User: The target is the Pseudomonadota enzyme 2-hydroxychromene-2-carboxylate isomerase: MARPKLEFWFEFASTYSYLSAMRLPSMAQAAGVDVVWRPFLLGPIFNSQGWKTSPFNIYQAKGNYMWRDMARRAERFGLSVEKPDPFPQNSLLAARVAQAAPEGAQKVAFCQNVYLMEFSEGQDISDPEVIAACVELAKLPEGIIEAAQSDENKHALRLSTEEAGRRGIFGAPNFVVGEELFWGDDRLEEALEWAVRDG

The starting minibinder is: EVKESPYSVPKVRLLDDGNVKIAILGYERVFTVEEYKEILKKSKDVEEFKEIIEELFEVKSTTKYEKKFMRILFKNMKVLLKLIERQ

This is the structural model for those sequences.
Amino acid sequence: MARPKLEFWFEFASTYSYLSAMRLPSMAQAAGVDVVWRPFLLGPIFNSQGWKTSPFNIYQAKGNYMWRDMARRAERFGLSVEKPDPFPQNSLLAARVAQAAPEGAQKVAFCQNVYLMEFSEGQDISDPEVIAACVELAKLPEGIIEAAQSDENKHALRLSTEEAGRRGIFGAPNFVVGEELFWGDDRLEEALEWAVRDG
Amino acid sequence: EVKESPYSVPKVRLLDDGNVKIAILGYERVFTVEEYKEILKKSKDVEEFKEIIEELFEVKSTTKYEKKFMRILFKNMKVLLKLIERQ
């Protein structure tokens, strides 16, 4: 019953979150760690700092490096990468569906579907047709998209995003174990090790 | 040796025993590395790949998004082959 928990804080517009989303479920299962999938939005966090787009679009050299690094890391993990256009993508609808989805395998599959469509197939995840397909392929309940658009769920995602800010989250992905915050896909293994140390 | 999977996420993973697990459209199957290489050798393009996988898994990719899943699988299998061949 008291299996260690790890909170995976993800943002669908984030490149490195794709790598983590694809790697984490099997790694957590092998480690005996339960994962809670927490969507949030980087846009409001960036806006509070006066930014209108991803830092990777503002600092071109840093953005060029990130895409090269993504290609290297994705190859290491057997994952294809195609830069979506536009980048960053508008992740609002996808995040709302993830927020509304009950914790479980169908939610995980939905999140992985969105990342694959975005970063492997270069699809526009702001397109409701793309999200509906991800929902259907994940076998989430009919009506989940309507539920995701409710005022209650919109408020819940806003609260989740505000919590991310309070926890000191500036980017994605993040792994949270108790009070410990691990930032970046390259911290995934360490976060899992931390989770099983103490419970 | 095709098994049902509860989810249709395209997936390719090298197993500890050296075999490769492939999941597609709600089904999964384990292949030897030699079988894996043969699938890719026979696949001149994504259309030939889709036909081979559809036969091996007894599935159809009818919607445009299911076809995109086949393309994702093809790309990921090629990426993993590079890793296998580097060792």

Where do they meet?

Model: The binder's third helix runs from Y65, beside target M117 and V130, past target E121 and the G78 to S80 loop, to R86 at target E75. Binder loop residues S8 to P10 add contacts around target L116 and L137. All structures and binding effects here are computational estimates, with no experimental test.

User: The first round is Y7->K + V9->D. What happens?

Model: The variant is predicted to bind far worse, with no reliable placement. In this loop, Y7 has no steady contact, but V9 rests against target A109, Q112 and L116. Aspartate probably suits that largely nonpolar patch poorly. The start remains the parent sequence.

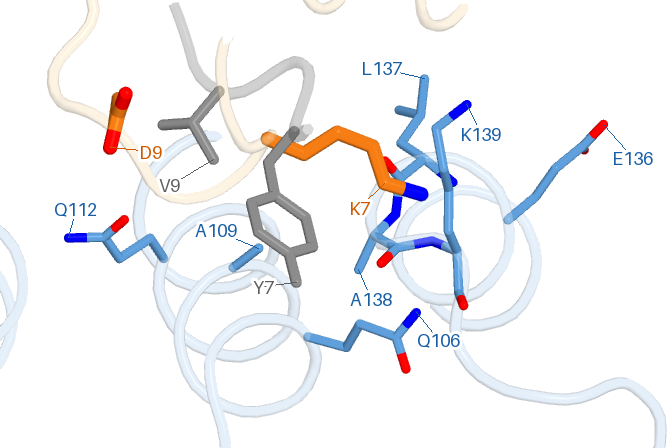
Y7->K + V9->D overlaid on the parent pose near target A109 and Q112, with old side chains gray, new ones orange and target residues blue. These views use one predicted model apiece and draw its polar contacts as dashes; the text counts only contacts that most of the models share.

User: What about Y65->I + E66->Q in the third helix?

Model: Computed binding falls sharply and the pose becomes uncertain, so neither stays. Y65 covers target M117, E129, V130 and A133, while E66 only grazes target L137. Isoleucine may be too small to replace the ring.

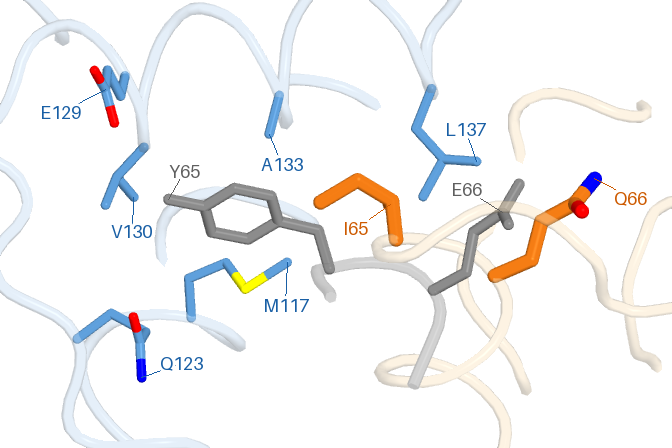
Y65->I + E66->Q near target M117, V130 and L137.

User: And F69->I + I72->V, further along?

Model: This pair is predicted to bind much worse and is dropped. F69 touches target N113, M117 and L137, and I72 touches target L116, S120 and E121. Shrinking both may loosen the center of the interface, though no dependable pose emerges to show it.

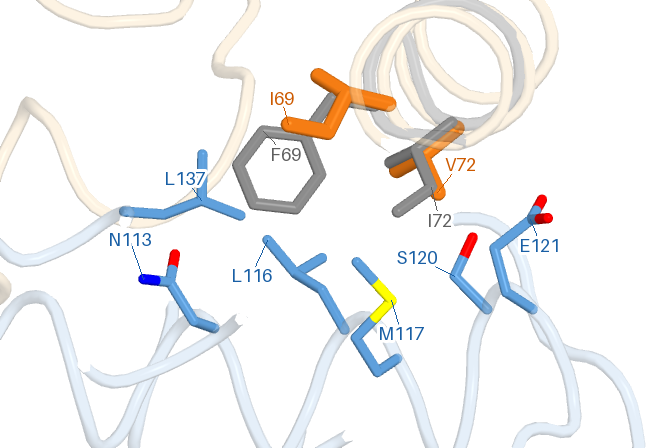
F69->I + I72->V overlaid on the parent pose near target L116, M117 and L137.

User: How does Y27->K + Y65->W fare?

Model: Computed binding goes up, making this the parent sequence. Strand position 27 has no steady contact either way. W65 keeps tyrosine's partners, and its broader ring may cover them better, though its effect is not isolated. Binder K68 gains a salt bridge to target E121, while binder L83 loses touch with target E75.

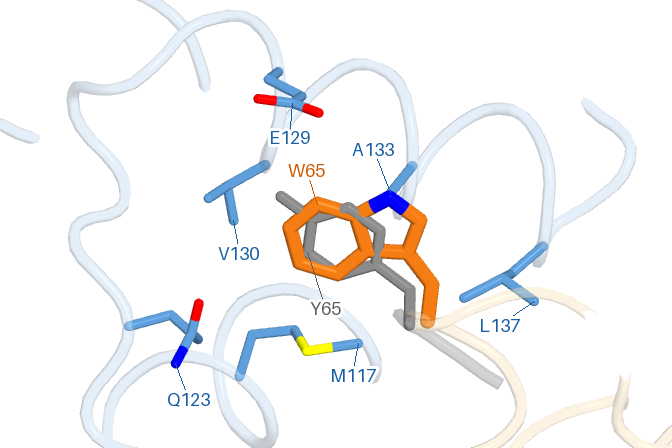
Y65->W beside target M117, E129, V130 and A133.

User: Next is E4->K + F69->L.

Model: It is predicted to bind better, and both carry forward. Loop position 4 makes no steady contact before or after. L69 retains only target L137, while binder K75 picks up a salt bridge to target E82. The ring at 69 seems dispensable, but the contacts do not clearly explain the gain.

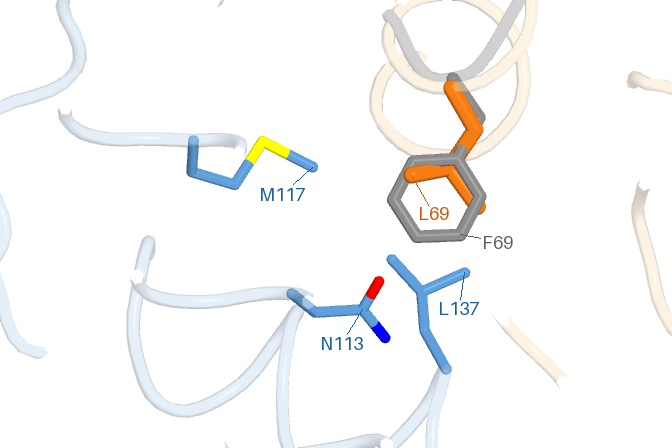
F69->L near target N113, M117 and L137.

User: What does K11->G + R71->K do?

Model: Computed binding is about level, and the parent sequence stands. Strand residue 11 loses its hydrogen bond to target Q112. Helix residue 71 still touches target E121 but loses the salt bridge. Binder K64 and K75 also lose bridges, to target E129 and E82, while binder Y7 meets target V108. These polar links appear fairly expendable.

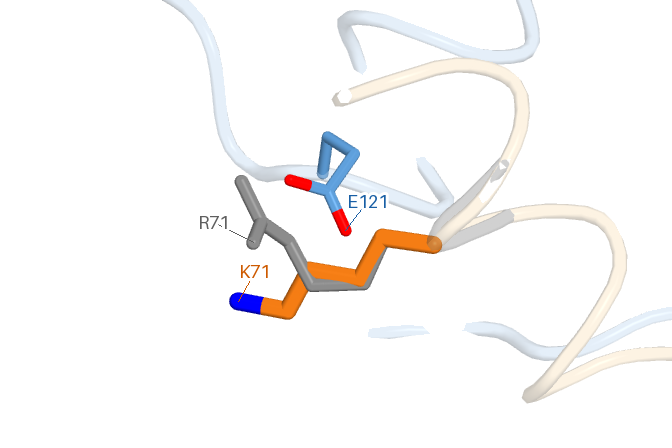
R71->K beside target E121.

User: And S8->N + L80->Y?

Model: Predicted binding drops steeply, with no trustworthy pose, and both are discarded. In the parent sequence, loop residue S8 has no steady contact and helix residue L80 just brushes target G78. The larger side chains might crowd the fit, but the contacts do not settle it.

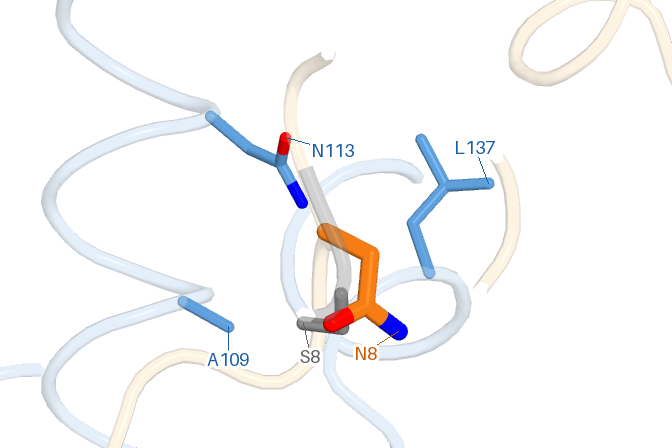
S8->N overlaid on the parent pose near target A109, N113 and L137.

User: What comes of P10->A + R86->K?

Model: The design is predicted to bind far worse and cannot be placed reliably, so it is set aside. P10 lies against target L116, and R86 forms a salt bridge with target E75. Alanine may relax the loop, and lysine may bridge less well despite keeping the charge.

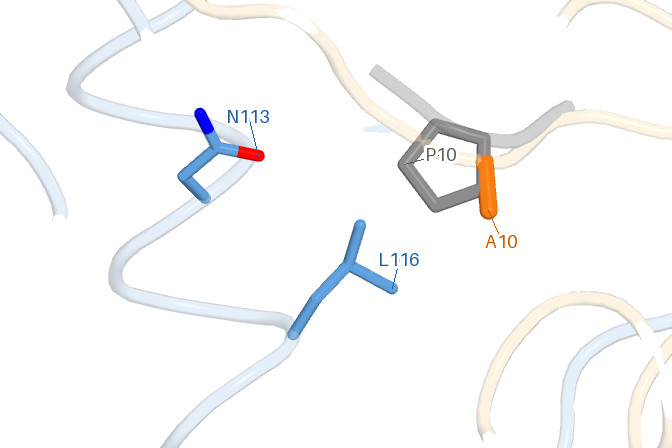
P10->A overlaid on the parent pose near target N113 and L116.

User: How about L69->M + L83->A?

Model: Computed binding goes down heavily, so both leucines stay. L69 touches target L137 and L83 touches target R76, whereas neither replacement holds a contact. The pose shifts, and binder K64, K68 and R71 lose contacts too. The leucines may help seat the helix at separate points.

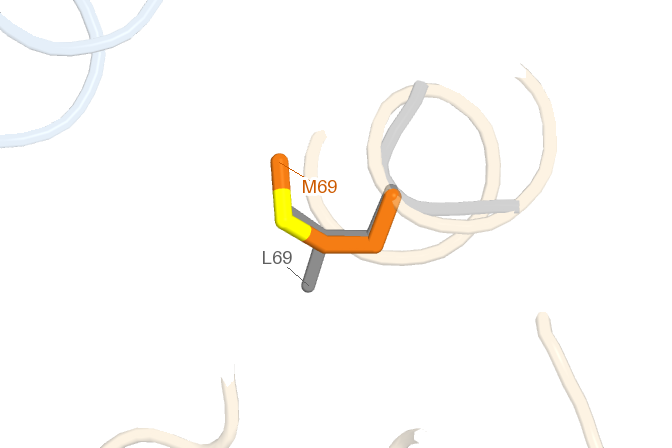
L69->M, with the old binder overlaid on the new pose.

User: Then K3->R + Y7->S, in the early loop?

Model: This one is predicted to bind better and becomes the parent sequence. Position 3 has no steady contact either way, while S7 lightly touches target A109, where tyrosine had no steady partner. A small residue may let the loop settle, but that is thin evidence.

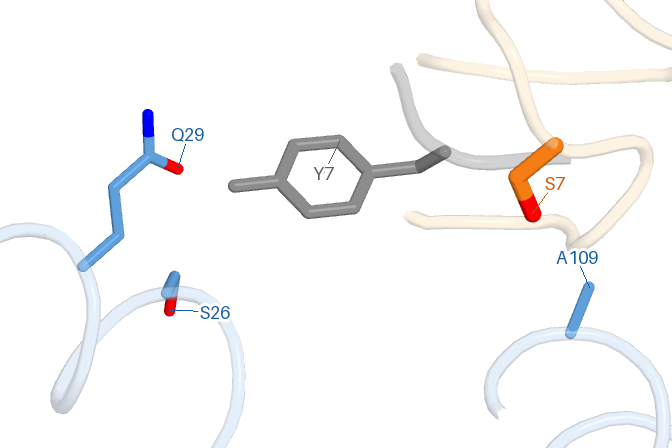
Y7->S near target S26, Q29 and A109.

User: What follows from S8->A + L83->K?

Model: Computed binding is much lower, and the pair is rejected. S8, which in this parent sequence hydrogen bonds to the backbone of target L137, loses that link as alanine. Position 83 leaves target E75 and R76 for target D85 in a different pose. Either replacement could be responsible.

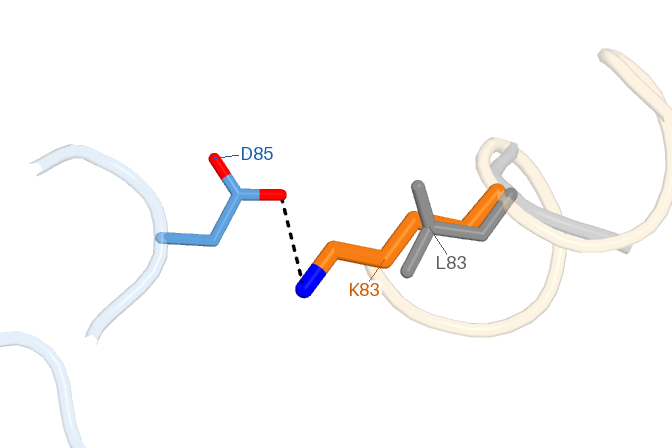
L83->K near target D85, with the old binder overlaid on the new pose.

User: And V20->I + K64->P?

Model: It is predicted to bind worse and is not kept. Strand position 20 has no steady contact in either form. Proline removes K64's salt bridge to target E129. Since that bridge also disappears with K11->G + R71->K at little predicted cost, disruption of the helix by proline may matter more.

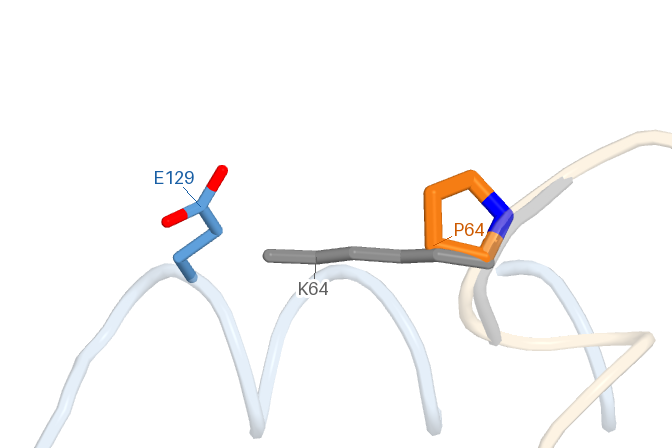
K64->P near target E129.

User: What about R3->K + E28->A?

Model: Predicted binding goes down a long way and the pose changes, so the parent sequence is retained. Neither the loop position nor the strand position holds a target contact before or after, leaving the loss unexplained.

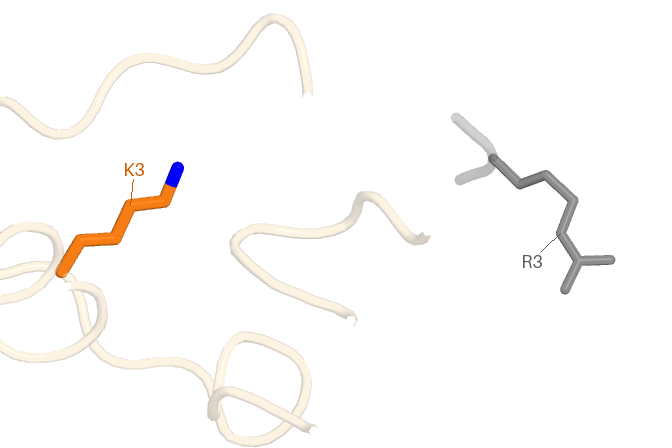
R3->K, with the old binder overlaid on the new pose.

User: How does P10->K + N76->G turn out?

Model: The variant is predicted to bind far worse, lacks a dependable pose and is dropped. Besides P10's contact with target L116, it gives up N76, which touches target L79 and hydrogen bonds to target S80, including its backbone. Glycine has no side chain for that job and may weaken the helix.

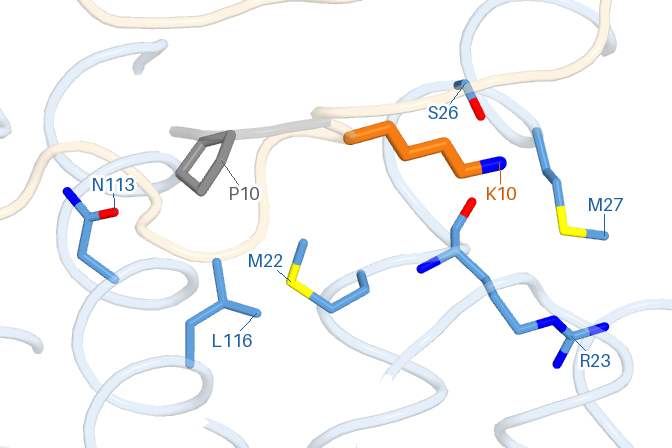
P10->K overlaid on the parent pose near target M22, N113 and L116.

User: And R13->K + L83->K?

Model: Computed binding falls greatly, so neither is adopted. Strand residue R13 only skims target S26, while L83 lies against target E75 and R76. In a different pose, K13 and K83 form salt bridges with target E82 and D85, which apparently cannot make up for the original fit.

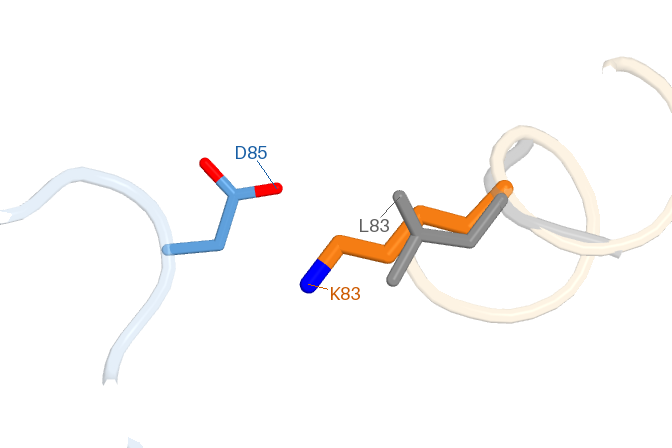
L83->K near target D85, with the old binder overlaid on the new pose.

User: Which design is best overall?

Model: The one carrying K3->R + E4->K + Y7->S + Y27->K + Y65->W + F69->L is predicted to bind far better than the start, with a confidently modeled interface: EVRKSPSSVPKVRLLDDGNVKIAILGKERVFTVEEYKEILKKSKDVEEFKEIIEELFEVKSTTKWEKKLMRILFKNMKVLLKLIERQ

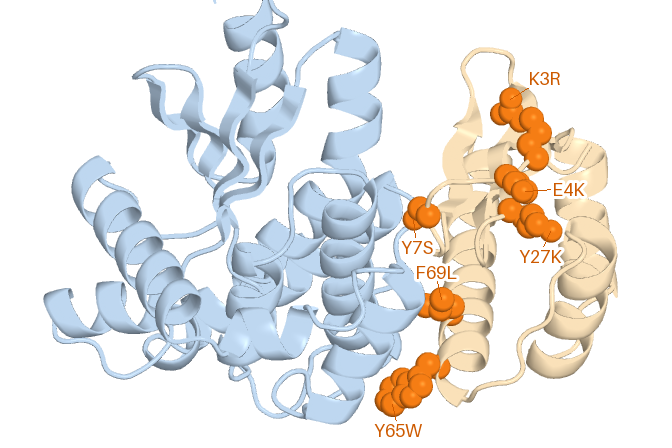
The final complex, with the target pale blue, the binder pale orange and side chains changed from the start as orange spheres.

User: What does this target want from a binder?

Model: Every round changes two residues, so single preferences are inferences. The predictions favor a helix with a large aromatic at 65 over target M117, V130 and A133, leucine at 69 against target L137, isoleucine at 72 by target L116, and leucine at 83 against target E75 and R76. They favor keeping binder N76 for hydrogen bonds to target S80, R86 for target E75, and positive side chains around target E121, though the salt bridge from 71 seems optional. In the binder's loop, they favor serines at 7 and 8, nonpolar V9 and rigid P10. They argue against charge at 9 or 83, proline at 64, glycine at 76, and trading nonpolar contacts for new salt bridges.